# Mutating a nanobody against competence protein TfoX

The target was competence protein TfoX from Bacteroidota.

Target sequence: MNQLDESGFIALTRMPNIGITLAEHLHEAGIKNPEEFRSIGSEKAFLRIQALMPDACLSQLYALEGAIQGIRWHSLDHGRKEELRFFYNQLNPSSL

Starting nanobody, numbered sequentially rather than by an antibody scheme: EVQLVESGGGLVQAGGSLRLSCVASGIIIDDHVMAWYRQPPGNERDWVATIVGEITGYADSVKGRFTVSRDNAKNTLYLQMNSLEPEDTATYYCWDYEERIWGQGTLVTVSS

A model of the two together, with the target as the first chain:
Amino acid sequence: MNQLDESGFIALTRMPNIGITLAEHLHEAGIKNPEEFRSIGSEKAFLRIQALMPDACLSQLYALEGAIQGIRWHSLDHGRKEELRFFYNQLNPSSL
Amino acid sequence: EVQLVESGGGLVQAGGSLRLSCVASGIIIDDHVMAWYRQPPGNERDWVATIVGEITGYADSVKGRFTVSRDNAKNTLYLQMNSLEPEDTATYYCWDYEERIWGQGTLVTVSS
Repeated sequence: MNQLDESGFIALTRMPNIGITLAEHLHEAGIKNPEEFRSIGSEKAFLRIQALMPDACLSQLYALEGAIQGIRWHSLDHGRKEELRFFYNQLNPSSL
Repeated sequence: EVQLVESGGGLVQAGGSLRLSCVASGIIIDDHVMAWYRQPPGNERDWVATIVGEITGYADSVKGRFTVSRDNAKNTLYLQMNSLEPEDTATYYCWDYEERIWGQGTLVTVSS
């Protein structure tokens, strides 16, 4: 990890809900800093993460959305949570 | 109408190679997140490989033997399978995460 990547990684971990593990997932998915993350959005970021790491879960999607909004994910609006749950359920390729 | 069509499966001896193709129609897949899955006989569908732009990821069981790639000019996703083992026997499916569609599958049988 180069100095720019390391700086972007640290900046990601400073966002709400984003710990070391989720920041690593973002980097592995090619999202290296908060500016890129905000630009791509929570749904597209999660899509990349789950596609590369199929055990990614719904709570991580909530964490990503809360990070973009600057709030704890438990504070997400109910309607927004329902939208994210629908998005998540449509990404489960092992379901027939 | 959006479709994914896999091809290139067949019978191959252990140690052999095959290249699978997944041709997309009705959509442009250039920047889509796409994956290969496989379903061994009598088992659940298992993740094999994913492509996100230039980023690729692989299941541990296929790392170093399989390569996923995409040819945008042909609107086609590929899976190059080398050093095939009998345990690789399965129906292989492509999946488009953005359109949320499966192909119909192509059967790969690896004999010992």

All structures and effects described here were predicted by a structural model and have not been verified by measurement.

## Step 1: G57->R and E98->H

In the starting design, binder G57 in CDR2 grazed target L52, and E98 in CDR3 formed a salt bridge with target K44. Together, G57->R and E98->H were a probable large impairment. The model could not place the variant reliably, and the pair did not show which mutation was responsible. The starting design remained the parent, meaning the best design so far, on which each step was built.

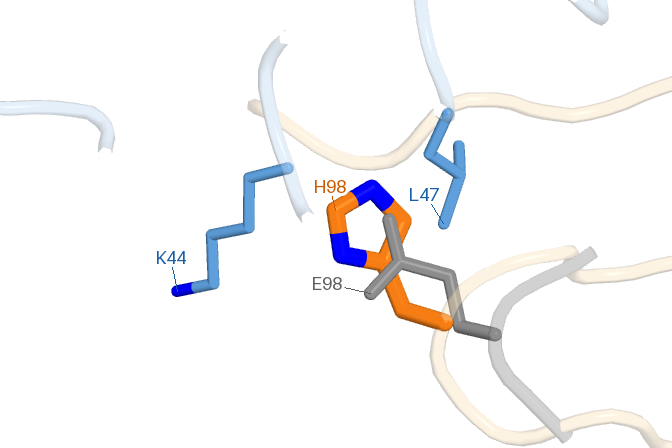
E98->H near target K44 and L47, with the old side chain gray, the new one orange and target residues blue. Here and below, any dashes link polar atoms that lie close in one sampled model; the text goes by what most predictions agree on, which may be fewer bonds.

## Step 2: Y97->L

Binder Y97 in CDR3 lay against target L47, A51 and P93, all in helices. When it came to Y97->L, predicted binding got much worse. No dependable complex emerged, and the mutation was dropped. Leucine is hydrophobic, but its shorter, branched side chain may have fitted this patch poorly.

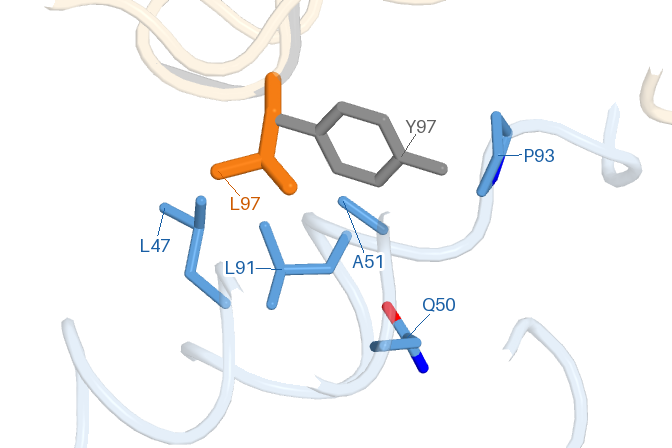
Y97->L overlaid on the parent's pose, with target L47, A51 and P93.

## Step 3: T50->L and W95->M

Binder T50 in CDR2 hydrogen-bonded to the backbone of target A51 and touched A51 and L52, while W95 in CDR3 rested on target P93. The modelled effect of T50->L with W95->M was strongly detrimental. The binding mode became uncertain, and neither mutation was kept. Losing the hydroxyl, the aromatic ring or both could have been responsible.

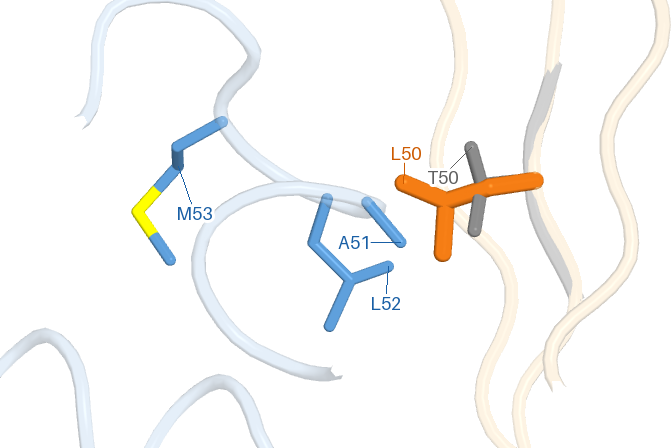
T50->L overlaid on the parent's pose, with target A51, L52 and M53.

## Step 4: I55->V and G57->Q

In the binder's CDR2, I55 sat against target A29 and L52, and G57 only brushed that leucine. I55->V and G57->Q, when placed in the parent, shifted predicted binding very unfavorably. The pair gave no reliable pose and was discarded. Valine may have left a gap, or glutamine may have crowded the interface.

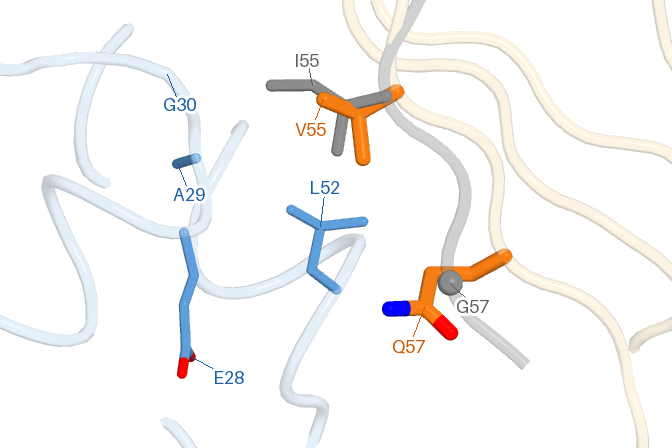
I55->V and G57->Q with target E28, A29, G30 and L52.

## Step 5: T50->E

This mutation replaced only binder T50, the hydrogen-bond partner of the target's A51 backbone. Given T50->E, the model expected greatly diminished binding. It found no convincing placement, and T50 stayed. A longer, charged side chain probably suited the nonpolar surface of target A51 and L52 poorly.

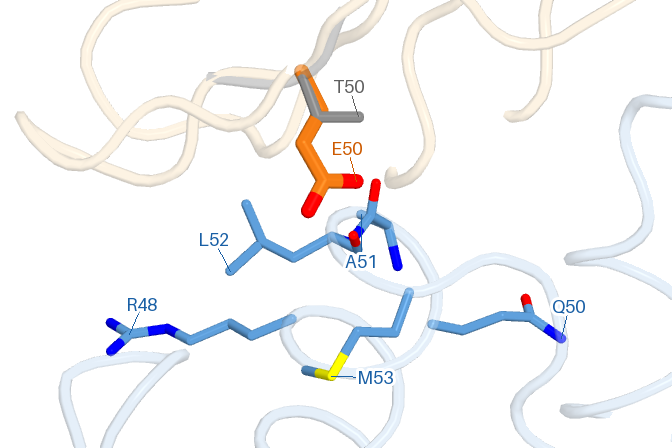
T50->E overlaid on the parent's pose, with target R48, A51 and L52.

## Step 6: I55->N

Binder I55 bridged two helical target residues, A29 and L52. I55->N was a probable impairment and was not kept. Asparagine made a hydrogen bond to the backbone of target E28 but gave up both hydrophobic contacts, which the new bond apparently could not repay.

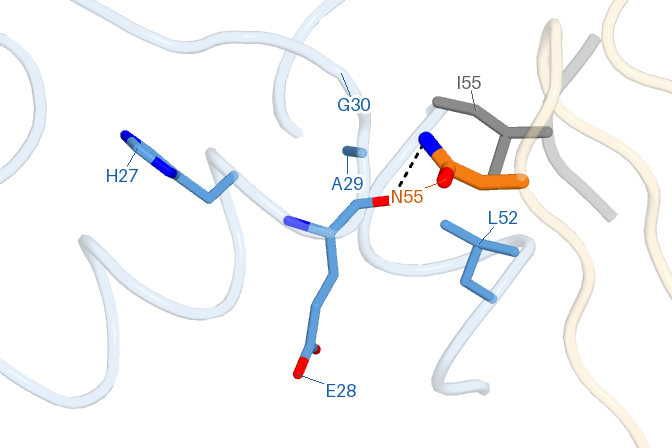
I55->N with target E28, A29 and L52.

## Step 7: V52->E and I55->T

Binder V52 in CDR2 leaned on target R48 and L52, sharing that leucine with binder I55. With V52->E and I55->T, computed binding got far worse. The model settled on no clear complex, and the parent stood. Although glutamate could in principle pair with target R48, making both positions polar probably removed hydrophobic cover from L52.

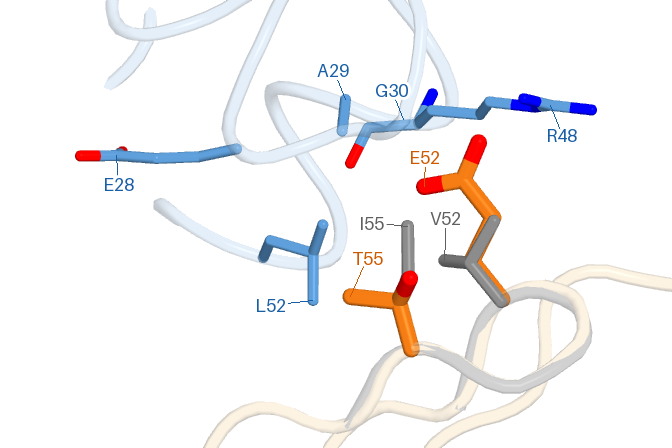
V52->E and I55->T overlaid on the parent's pose, with target A29, R48 and L52.

## Step 8: Y97->N

The side chain of binder Y97 covered target L47, A51 and P93. The effect of Y97->N on predicted binding was severely detrimental. No trustworthy pose resulted, and tyrosine was retained. Asparagine was probably too short and polar for this hydrophobic surface.

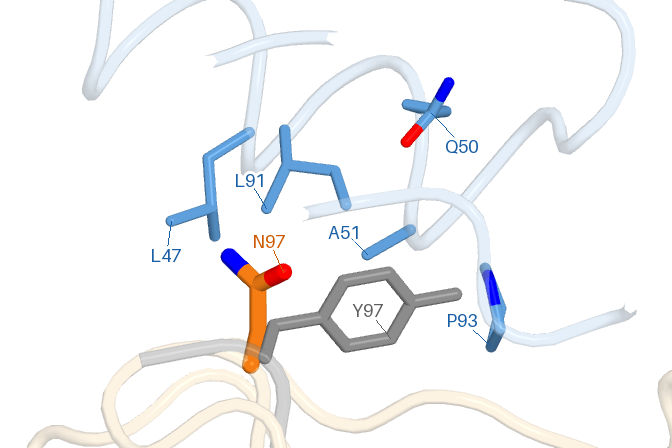
Y97->N overlaid on the parent's pose, with target L47, A51 and P93.

## Step 9: I55->M

Binder I55 met target A29 and L52 with a compact, branched side chain. Placed in the parent, I55->M shifted modelled binding unfavorably and was dropped. Methionine touched target A29 and the loop residue G30 but no longer L52. As with asparagine, losing that leucine was the likely cost, so hydrophobicity alone seemed insufficient.

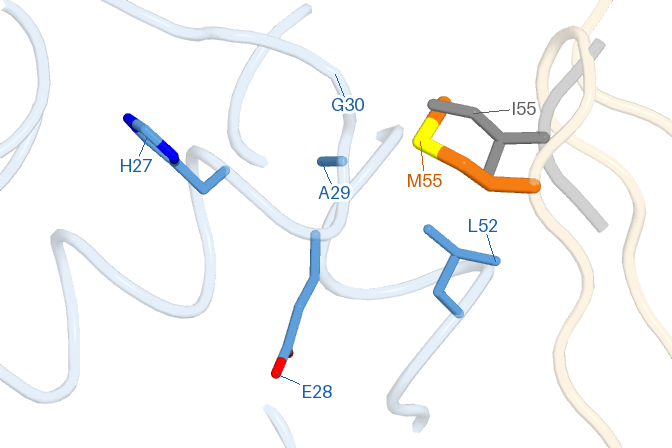
I55->M with target A29, G30 and L52.

## Step 10: E98->G

Binder E98 paired with the positive charge of target K44. Given E98->G, the model expected essentially unaltered binding, and the parent was retained. Glycine made no persistent target contact. The salt bridge therefore seemed to contribute little, as is common when water competes for both charges.

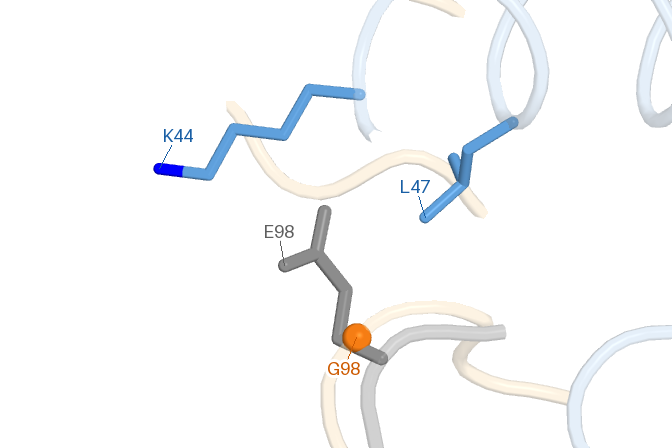
E98->G with target K44 and L47.

## Step 11: Y97->N and R100->Y

In the binder's CDR3, Y97 contacted target L47, A51 and P93, and R100 lay along target Q90. Y97->N with R100->Y was a probable major impairment. The variant could not be positioned with confidence and was set aside. Y97->N had done similar harm alone, so little could be inferred about R100->Y.

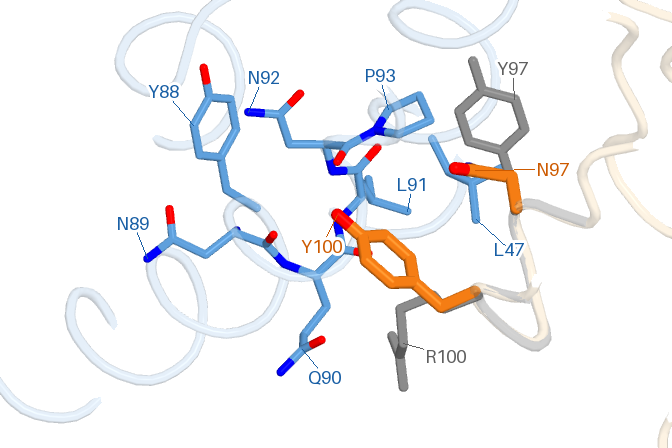
Y97->N and R100->Y overlaid on the parent's pose, with target L47, Q90 and P93.

## Step 12: G57->N

Binder G57 made only glancing contact with target L52. When it came to G57->N, predicted binding got much worse. There was no reliable structure to inspect, and glycine stayed. The position may have lacked room for a side chain, or needed a backbone shape that glycine adopts most easily.

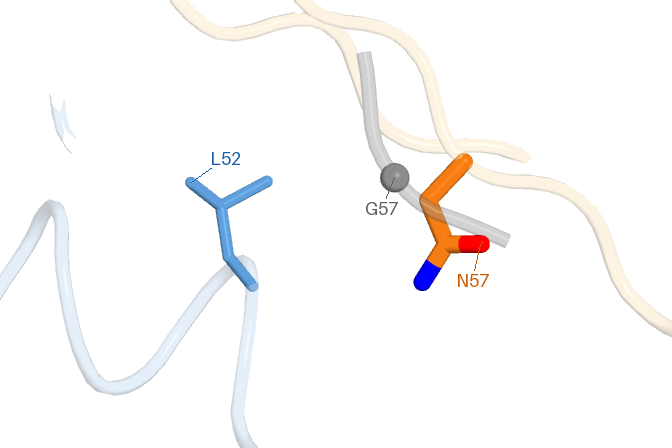
G57->N with target L52.

## Step 13: I28->L and Y97->H

Binder I28 in CDR1 had no consistent target contact, whereas Y97 covered target L47, A51 and P93. The computed effect of I28->L with Y97->H was highly detrimental. The complex was left unresolved, and both were discarded. The more polar histidine was the likelier cause, although an effect of I28->L on the binder's own loop could not be excluded.

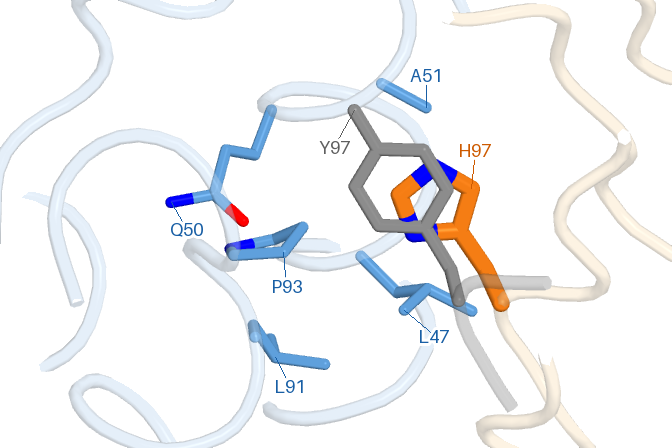
Y97->H with target L47, A51 and P93.

## Step 14: E99->R and R100->I

In the binder's CDR3, E99 made no lasting target contact and R100 touched target Q90. E99->R and R100->I, when placed in the parent, shifted predicted binding favorably, and both were carried forward. R99 still had no steady partner and I100 still met target Q90, so the contacts did not explain the gain. Neither mutation could be credited alone.

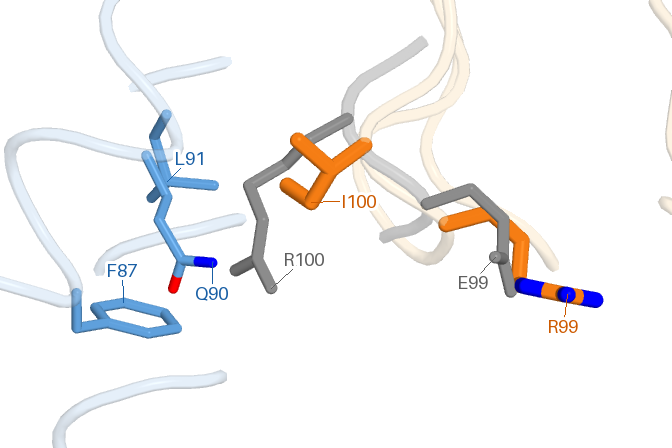
E99->R and R100->I with target F87, Q90 and L91.

## Step 15: W95->F

In the new parent, binder W95 only skimmed target Q90. Given W95->F, the model expected diminished binding, so tryptophan stayed. Phenylalanine did rest on target P93, leaving the loss unexplained by contacts. The larger ring may have helped support CDR3.

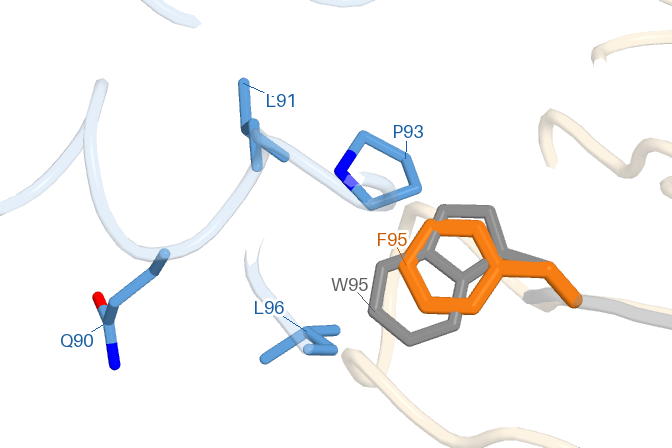
W95->F with target Q90, L91, P93 and L96.

## Step 16: Y97->M

Binder Y97 now lay against target L47 and A51. Y97->M was a probable improvement and joined the parent. Methionine kept both contacts, while binder W95 gained one with target L91 and binder E98 one with target L47. A flexible, unbranched hydrophobic chain may have let its neighbors settle closer. Leucine, asparagine and histidine had been tried in the earlier parent, so the background might also have mattered.

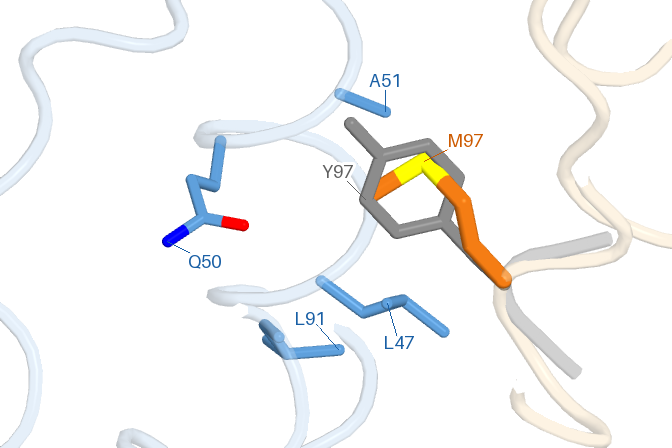
Y97->M with target L47, Q50, A51 and L91.

## Step 17: I55->P

Binder I55 still spanned target A29 and L52. With I55->P, modelled binding got far worse, and isoleucine was kept. Proline reached only target A29, losing L52 as asparagine and methionine had. Its constrained backbone may also have distorted CDR2, which would account for the larger penalty.

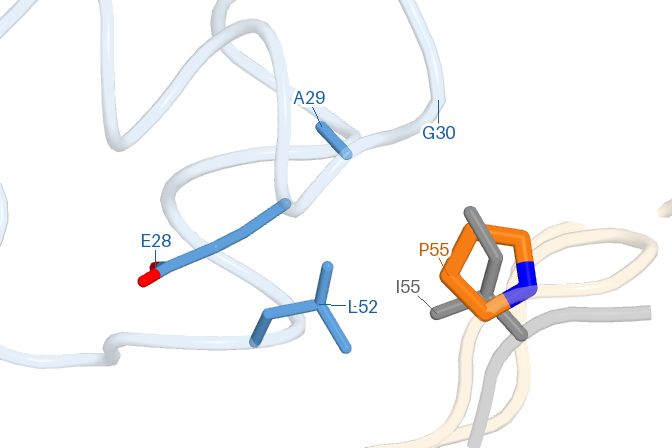
I55->P with target E28, A29, G30 and L52.

## Step 18: G57->R

Binder G57, at the edge of target L52, was changed to arginine, this time alone. The predicted effect on binding was strongly detrimental, and the mutation was dropped. Arginine pressed against target L52 and hydrogen-bonded to its backbone, and binder V33 gained contact with target R48. However, binder framework residue W47 lost target L52 and P54, and binder T50 lost target L52. The bulky side chain probably displaced its neighbors, consistent with the poor results for other replacements of this glycine.

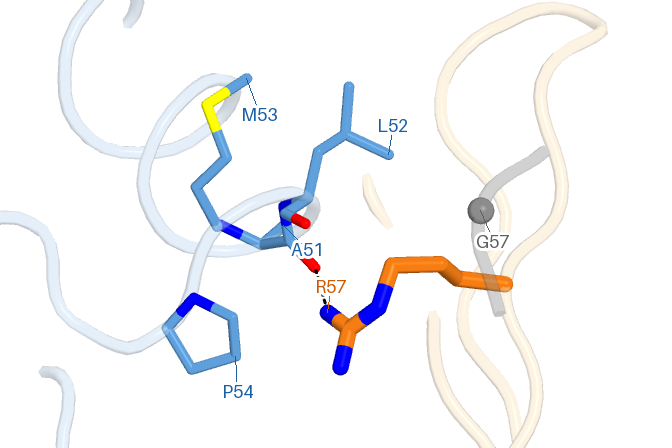
G57->R with target A51, L52, M53 and P54.

## Step 19: V52->I

Binder V52 rested on target R48 and L52. V52->I, when placed in the parent, shifted computed binding favorably and was kept. Isoleucine held the same partners, and binder W47 gained a hydrogen bond to the backbone of target A51. The extra carbon probably filled the space more snugly while keeping valine's branched shape.

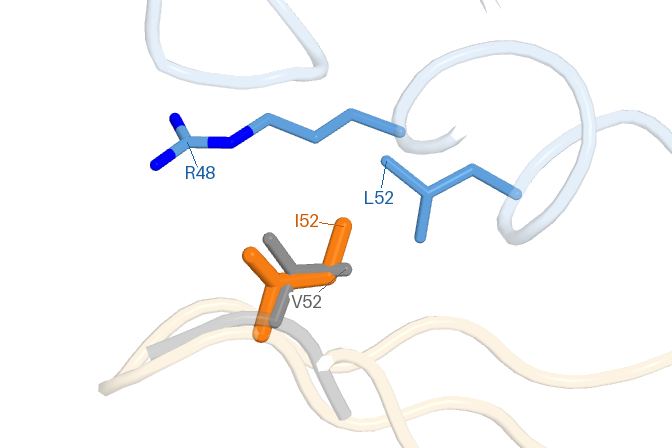
V52->I with target R48 and L52.

## The final design and what TfoX favored

The best design came from step 19 and carried V52->I, Y97->M, E99->R and R100->I. It was predicted to bind far better than the start, with a confidently modelled interface.

Final sequence: EVQLVESGGGLVQAGGSLRLSCVASGIIIDDHVMAWYRQPPGNERDWVATIIGEITGYADSVKGRFTVSRDNAKNTLYLQMNSLEPEDTATYYCWDMERIIWGQGTLVTVSS

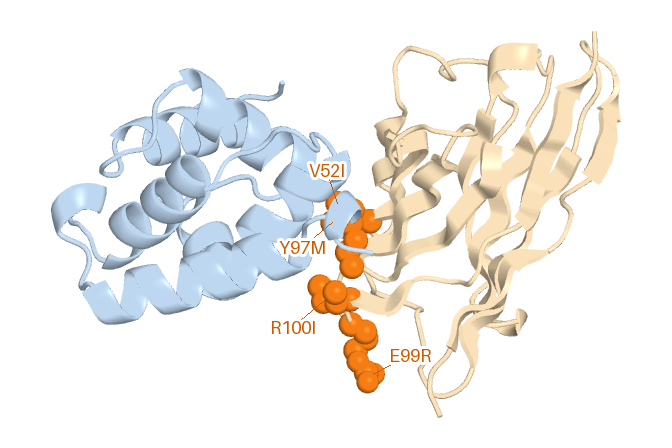
The whole final complex, with the target pale blue, the binder pale orange and side chains that differ from the start as orange spheres.

The predictions favored close hydrophobic cover around target A51 and L52. On the binder, that meant branched isoleucines at 52 and 55, flexible methionine at 97 and glycine at 57, with W47 and the small T50 hydrogen-bonding to the target's A51 backbone. Binder V33 covered nearby target L47.

A second patch centered on target P93, which met the aromatic binder residues Y37, W95 and W102. Beside it, binder I100 touched target Q90 and binder R45 touched target L96. Tryptophan was preferred to phenylalanine at 95, while V33 and the framework positions were never varied.

The salt bridge to target K44 appeared dispensable. The predictions disfavored glutamate at binder position 50, leucine or a small polar residue at 97, added bulk at 57, and replacements at 55 that lost target L52. New hydrogen bonds did not pay when they came at the expense of packing around that leucine.